The target is GldH, a gliding motility lipoprotein from Bacteroidota. Its binding site here is a stretch of beta strands and the loops beside them, which an 88-residue minibinder covers using mainly its first two helices. All structures and binding changes below are computational predictions, not experimental observations.

Target sequence: MKNSALYIFLSVLSLMFLACDKNRVFEQNITVEGGSWAMDNMATFEFEITDTLAEYNILINIRNRNDYPYSNIYLFLQLTAPDGKKATDTLNCLLTDEKGRFLGKSAGNLWDNRIPYKWGVKFPMLGKYKVNYIQAMRHEKLEAITDVGLRIEKNSK

Starting binder: DRFELVLRFMLENKDKFSQLNAKLYHAFVKILDRYIKTGDEEEVREAYEEELEEYLEEAEEEGELDEEAVEVFEELFEEFIEFIEEQQ

Predicted starting complex, target first:
């Protein structure tokens, strides 16, 4: 009896964890080897859109070490639609507040940032999309960046 | 592909970019962004004039003009204009 209630509780708990990220359509992170992100080391992500009526959020994932020396990271980003049409943007991603405190979620000596790029947008066509981005800091190699990623999620109503 | 052109320009001129101060580097990023978004040389020239004017006004107020960095910024802009014109 007591063990059966425990198993039911653990099963419900595990289902609740699954439901916590049910809006995720895509999430991928790329480890930057040695924590040194070269300008010509383009981050590339491909994802599929199966619902053009839904609204989505697009987020950039950046993981930085405590010793990242800047308050921001510039990114040049390109989105390619299934028909090959391209859209480009430049992002100024703030990683610190005005007092130099990191804005991300702490994980030991790392900081996880989910930076909004687009919010509540629709994709105009079904199919495979591609996002590319590079760091556009004034350094050929950008130190203390350990992971770069992309997240696509449905916008909760 | 303007995205790849800007990447190539930045890599080809990395030594000059490293000679900019932080403010002039931020200004040049806005100029590059204008090219990526518009592909229009007149828009790029307008961004250049706006950003340089803003820098010079701020430097006058602070009494801290970095003349060598401004020369690099101006040279880098002339090279960028030549670069984008060669892609026509």
């Amino acid at each position: 009896m007591k063990n059966s209630a425990l198993y039911i509780f653990l099963s419900v708990l595990s289902l609740m964890f699954l439901a916590c990220d049910k809006n995720r359509v895509f999430e991928q992170n790329i480890t930057v080897e040695g924590g040194s992100w070269a300008m010509d080391n383009m981050a590339t992500f491909e994802f599929e859109i199966t619902d053009t009526l839904a609204e989505y959020n697009i987020l950039i994932n950046i993981r930085n070490r405590n010793d990242y020396p800047y308050s921001n990271i510039y990114l040049f980003l390109q989105l390619t639609a299934p028909d090959g049409k391209k859209a480009t943007d430049t992002l100024n991603c703030l990683l610190t507040d005005e007092k130099g405190r990191f804005l991300g979620k702490s994980a030991g000596n790392l900081w996880d940032n989910r930076i909004p790029y687009k919010w509540g947008v629709k994709f105009p066509m079904l199919g495979k999309y591609k996002v590319n981005y590079i760091q556009a800091m004034r350094h050929e190699k950008l130190e203390a960046i350990t992971d770069v990623g992309l997240r696509i999620e449905k916008n909760s109503k | 592909d303007r995205f790849e052109l800007v990447l190539r320009f930045m890599l080809e001129n990395k030594d000059k970019f490293s000679q900019l101060n932080a403010k002039l580097y931020h200004a040049f990023v806005k100029i590059l962004d204008r090219y990526i978004k518009t592909g229009d040389e007149e828009e790029v020239r307008e961004a250049y004039e706006e950003e340089l004017e803003e820098y010079l006004e701020e430097a006058e107020e602070e009494g801290e003009l970095d003349e060598e960095a401004v020369e690099v910024f101006e040279e880098l802009f002339e090279e960028f204009i030549e670069f984008i014109e060669e892609q026509q």

The target's strands present Tyr74, Phe76, Gln78, Thr88, Thr90 and Ile134. One adjoining loop carries Met39, Asp40 and Met42, and another runs from Ala136 to Glu140. Each mutant is made from the working design, meaning the best so far, and is compared with it.

The first mutant is Y25I, in helix 2. The binder's Tyr25 lies against the target's Tyr74, Ala136, Met137 and Arg138, and hydrogen-bonds to the backbone of Ala136 and Met137. The substitution is predicted to be very harmful to binding. No reliable placement of the binder emerges. Isoleucine has neither the ring nor the hydroxyl, so it probably cannot fill this space or reach the loop's backbone.

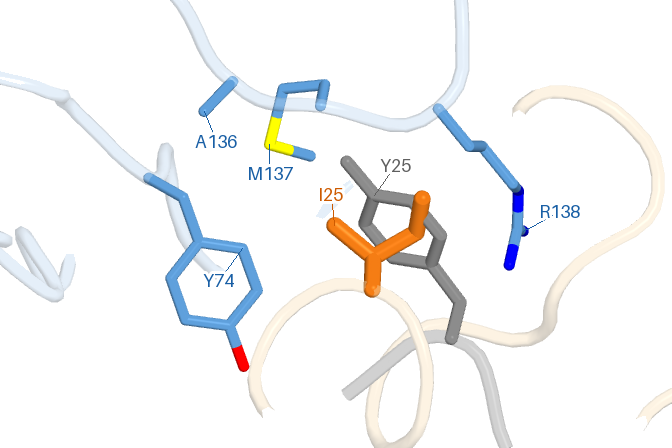
Y25I beside the target's Tyr74, Ala136, Met137 and Arg138, with the old side chain in gray, the new one in orange and target residues in blue. Dashes in these pictures mark polar contacts in a single prediction; the discussion ignores those that don't recur across predictions.

L11Q changes a helix 1 leucine that rests on the target's Met39 and Asp40. Against the working design, it likely loses on binding. Glutamine only grazes those residues, and the binder's Leu7 and Tyr25 lose touch with the target's Met39 and Tyr74, respectively. A polar amide seems a poor replacement for leucine's greasy surface next to a methionine.

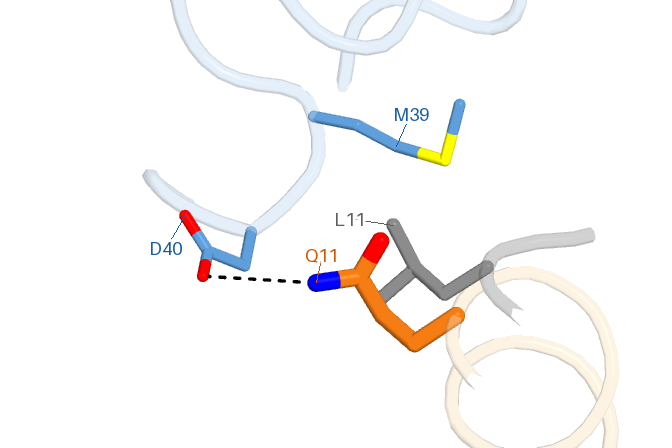
L11Q with the target's Met39 and Asp40.

One position earlier comes M10W. The binder's Met10 sits among the target's Met39, Phe76 and Ala136. This mutant's affinity is estimated to be lower than the working design's. Tryptophan keeps those partners and adds Ile134, and new contacts appear elsewhere, including a salt bridge from binder Lys37 to target Asp89. But the binder's Phe3 and Leu7 come away from Met42 and Met39, and its Tyr25 loses the hydrogen bond to Met137. The broad, rigid ring may make room for itself at its neighbors' expense.

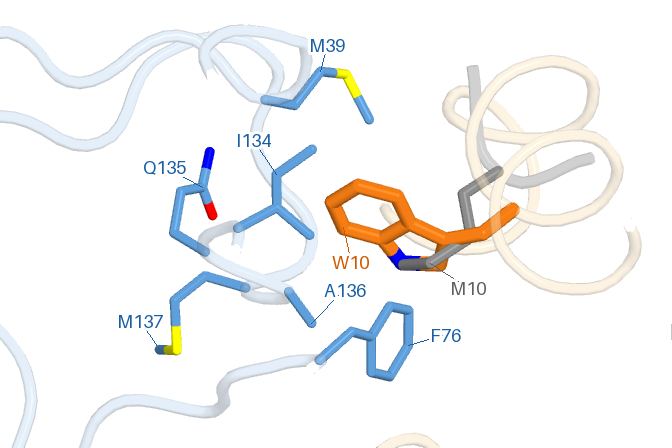
M10W among the target's Met39, Phe76 and Ile134 through Met137.

L11D returns to the leucine that covers the target's Met39 and Asp40. It is predicted to bind worse than the working design. The model cannot settle on a bound arrangement. As with glutamine, hydrophobic surface is lost, and aspartate also brings a negative charge that Asp40 may repel.

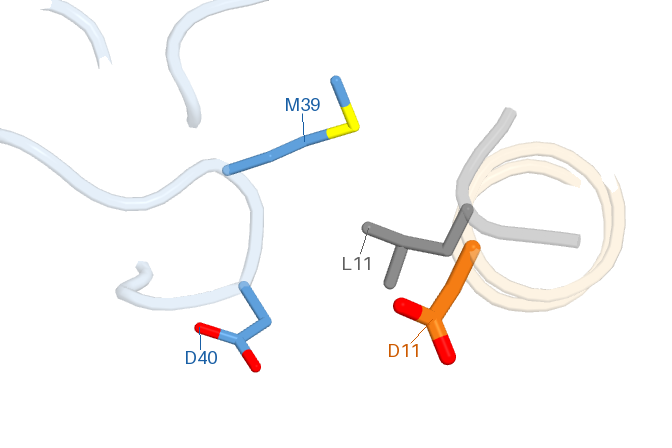
L11D with the target's Met39 and Asp40.

D1H+Y25K alters two distant spots. The binder's Asp1 hydrogen-bonds to the target's Gln78 and forms a salt bridge with Lys86, while Tyr25 holds the backbone of Ala136 and Met137. The pair is expected to lower affinity sharply. The complex is too uncertain for contacts to be read. Histidine gives up the negative charge, and lysine replaces an aromatic ring with a positive chain near Arg138, but their effects cannot be separated.

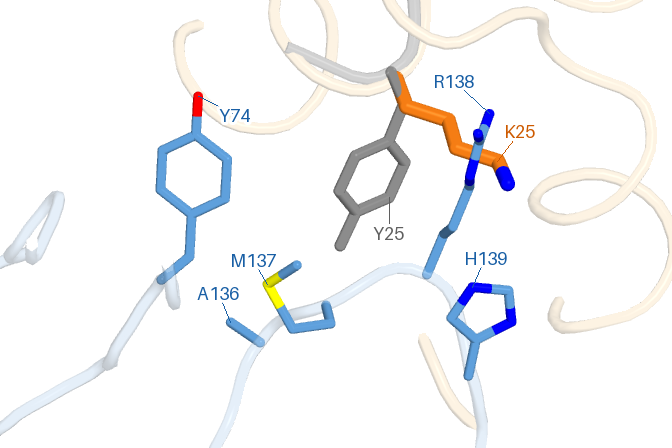
Y25K, laid onto the earlier design's pose, with the target's Tyr74 and Ala136 through His139.

F17L shrinks a helix 1 phenylalanine that only brushes the target's Arg138. The model finds it beneficial for binding, and it joins the working design. Leucine makes equally faint contact with Arg138, although the binder's Leu11 now reaches the target's Glu140. The contacts explain little; perhaps a smaller hydrophobic side chain lets this end of the helix settle better.

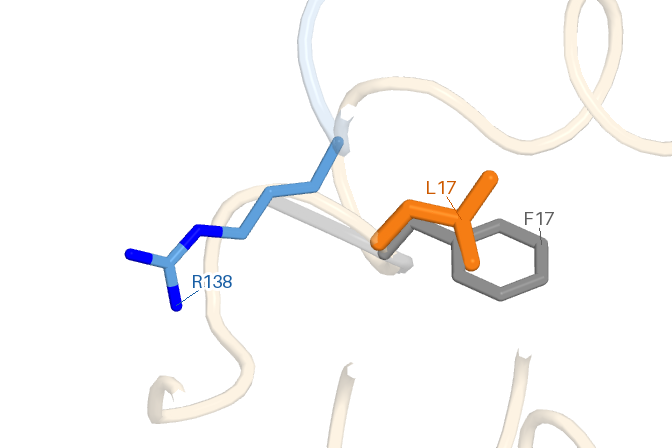
F17L next to the target's Arg138.

Next is N21E+H26M. Asn21, in the loop between the binder's helices, makes a backbone hydrogen bond with the target's Arg138, and His26 both leans on and hydrogen-bonds to the target's Tyr74. The pair likely loses to the working design on binding. Glutamate hardly meets Arg138, despite their opposite charges. Methionine still touches Tyr74 but without the hydrogen bond, and the binder's Val29 slips off that ring. Either substitution could be responsible.

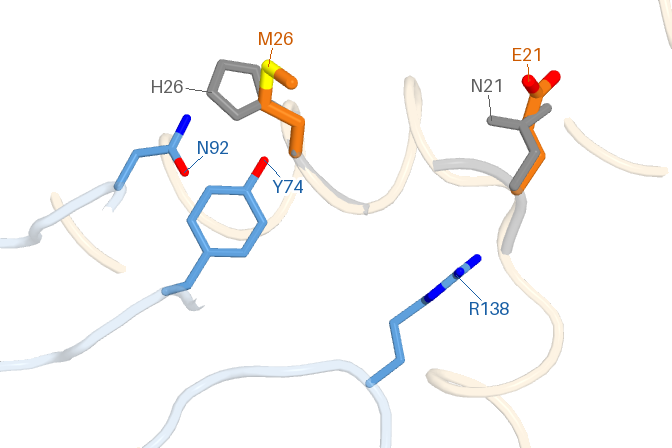
N21E+H26M with the target's Tyr74, Asn92 and Arg138.

K16L+S18P falls near the end of helix 1. The binder's Lys16 has no lasting contact with the target, and Ser18 just skims the target's Arg138 and His139. Affinity is estimated to be much higher than the working design's, so both substitutions are carried forward. Leu16 also stays clear of the target, and Pro18 touches it only lightly. Between them, however, Leu17 now rests firmly on Arg138, while binder Leu11 lets go of Glu140. Proline restricts the backbone and may shape the turn out of the helix, but the gain can only be credited to the pair.

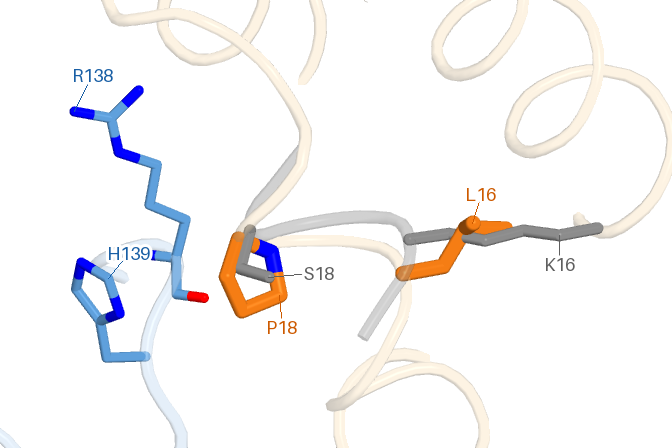
K16L+S18P near the target's Arg138 and His139.

H26L replaces only the histidine that touches and hydrogen-bonds to the target's Tyr74. In the model, it binds worse than the working design. Like methionine, leucine stays against the ring but makes no hydrogen bond, and binder Val29 again loses Tyr74. This suggests that hydrophobic contact alone is not enough here, and that histidine's polar ring helps position the helix.

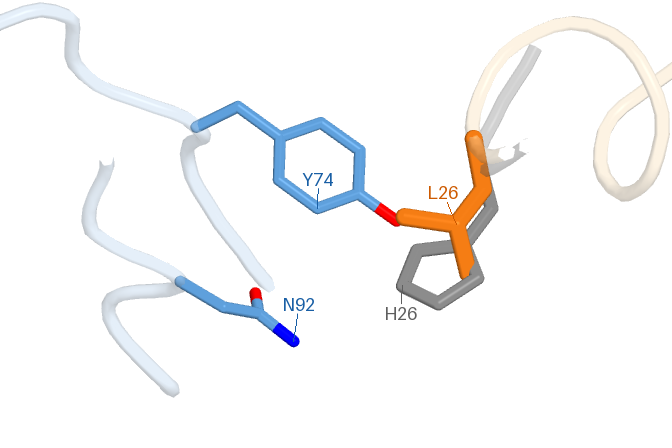
H26L with the target's Tyr74 and Asn92.

N21W+K37Y puts aromatic rings at two binder positions. Asn21 has its backbone hydrogen bond with the target's Arg138, and Lys37, in helix 2, lightly contacts the target's Thr88, Asp89 and Thr90. The combination is expected to reduce affinity greatly. Tryptophan loses the hydrogen bond and scarcely reaches Arg138, while tyrosine finds no stable partner. Asparagine often supports tight turns, and lysine may have offered some attraction to Asp89, so either loss could matter.

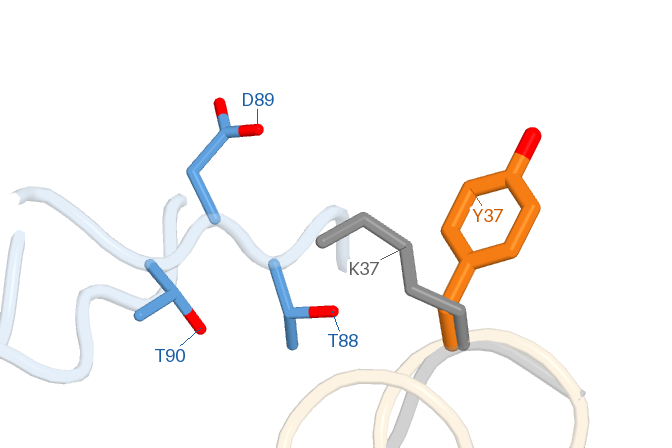
K37Y with the target's Thr88, Asp89 and Thr90.

K14Y replaces a helix 1 lysine that lies along the target's Glu140 and forms a salt bridge with it. The predicted effect on binding is severely harmful. Tyrosine still contacts Glu140, but the salt bridge is gone. With no other contact changing, the charge pairing is the likeliest reason lysine suits this spot.

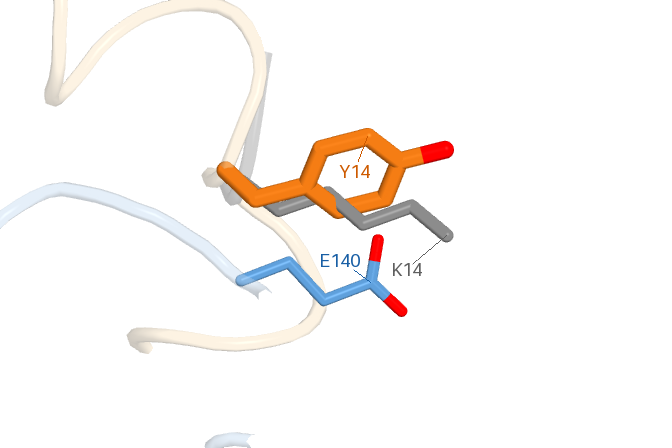
K14Y beside the target's Glu140.

Y25F+D33E makes two conservative changes in helix 2. Tyr25 hydrogen-bonds to the backbone of the target's Ala136 and Met137, and Asp33 touches and hydrogen-bonds to the target's Thr90. The pair likely loses to the working design by a wide margin. Both new side chains stay against the same neighbors, but neither keeps its hydrogen bonding, and binder Asn21 loses its bond with Arg138. Precisely placed polar groups appear to matter, although the missing hydroxyl cannot be weighed against the longer acid.

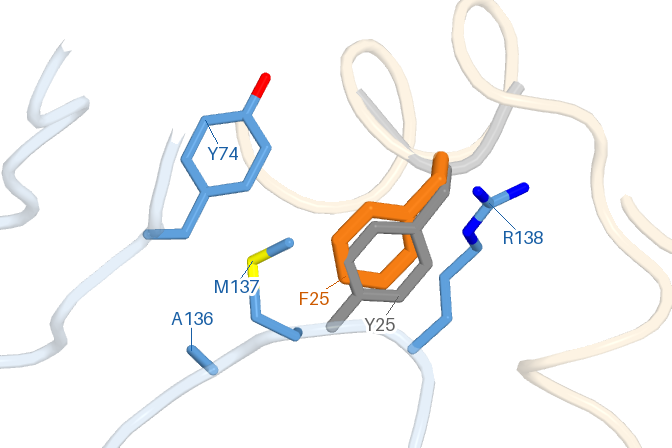
Y25F with the target's Tyr74, Ala136, Met137 and Arg138.

Y25V puts a small branched residue in place of the tyrosine that spans the target's Tyr74 and its Ala136 to Arg138 loop. Its estimated affinity is far below the working design's. Valine retains Tyr74 and Arg138 but no longer reaches Ala136 or Met137. Taken with the other substitutions here, this suggests the site needs both the ring's reach and the hydroxyl at its tip.

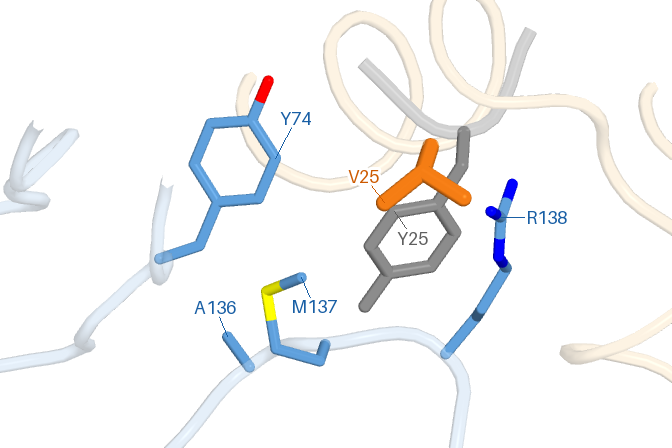
Y25V with the target's Tyr74, Ala136, Met137 and Arg138.

L7V+V29Q involves both helices. The binder's Leu7 contacts the target's Met39, Asp40 and Ile134, and Val29 sits on the target's Tyr74 and Phe76. The mutant is predicted to bind much worse than the working design. The shorter Val7 keeps only Ile134. Gln29 stays on both rings and gains a hydrogen bond to the Ala136 backbone, but binder Leu17 and Asn21 lose Arg138, and Asp33 loses its bond to Thr90. The new bond apparently cannot offset the wider loosening, whichever substitution causes it.

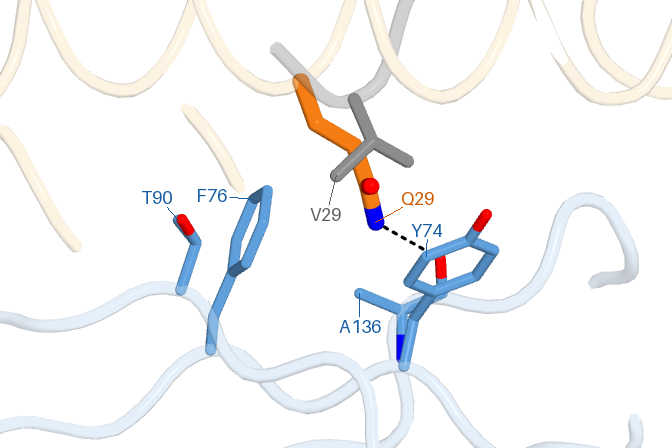
V29Q with the target's Tyr74, Phe76, Thr90 and Ala136.

L17D swaps the leucine resting on the target's Arg138 for an acid. It is expected to lower affinity steeply. No dependable pose is found. An aspartate near an arginine looks attractive on paper, but this position probably needs a hydrophobic side chain, whether to meet the arginine's hydrocarbon stem or to support the binder's own fold.

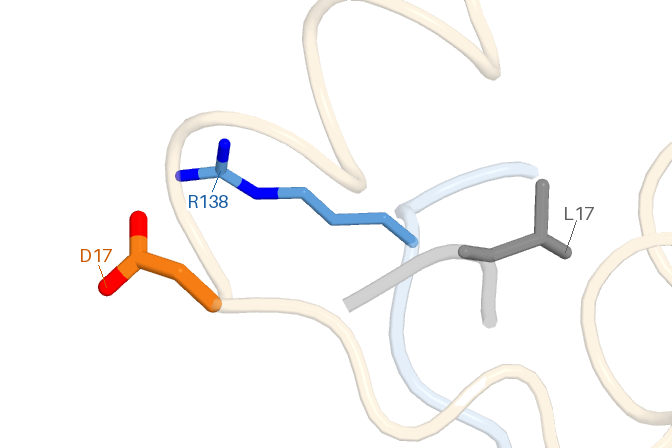
L17D, laid onto the earlier design's pose, beside the target's Arg138.

M10R puts a charge where the binder's methionine nestles against the target's Met39, Phe76 and Ala136. It is predicted to be beneficial for binding and enters the working design. Arginine keeps all those contacts and adds hydrogen bonds to the backbone of Gln135 and Met137. Unlike tryptophan, it is slender and flexible, so its stem can likely stand in for methionine while its tip reaches backbone carbonyls.

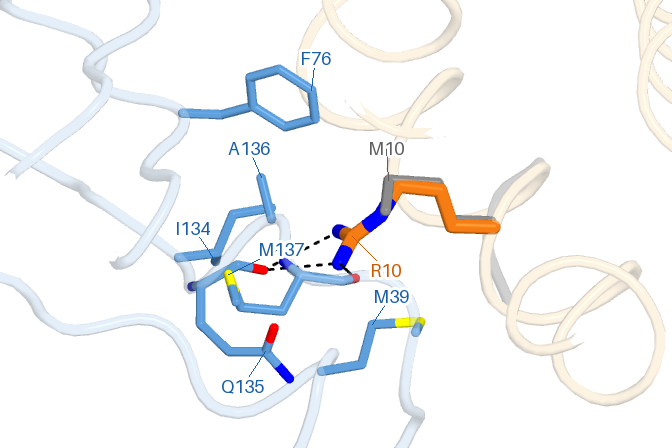
M10R among the target's Met39, Phe76 and Ile134 through Met137.

The best design overall is therefore M10R+K16L+F17L+S18P, predicted to bind far better than the starting binder, with a confidently modelled interface.

Final binder: DRFELVLRFRLENKDLLPQLNAKLYHAFVKILDRYIKTGDEEEVREAYEEELEEYLEEAEEEGELDEEAVEVFEELFEEFIEFIEEQQ

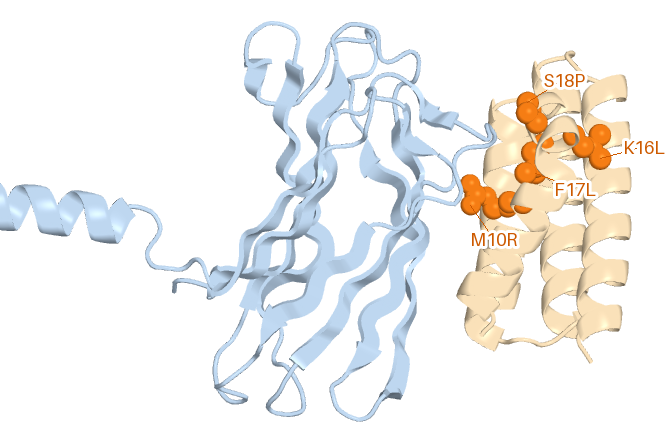
The final complex, with the target in pale blue, the binder in pale orange and side chains that differ from the start as orange spheres.

The predictions favor a binder that grips the target's Gln135 to Glu140 stretch in several ways. Tyrosine at binder position 25 and arginine at 10 hydrogen-bond to its backbone, lysine at 14 pairs with Glu140, and leucine at 17 rests on Arg138, best accompanied by Leu16 and Pro18 together. Nonpolar side chains cover the hydrophobic surface around the target's Met39, Phe76 and Ile134: Leu11 is favored over polar replacements, and the binder also keeps Phe3, Val6, Leu7, Leu32 and Ile36. At the target's Tyr74, the predictions prefer a hydrogen-bonding histidine at position 26, with Val29 alongside. The binder's Asp1, Asn21 and Asp33 also look worth keeping, though they were only changed in pairs.

The predictions argue against a bulky ring at position 10, polar or acidic residues at 11, an acid at 17, and trading away the charge at 14. More generally, they disfavor side chains that still touch the target but give up the hydrogen bonds made at positions 25 and 26.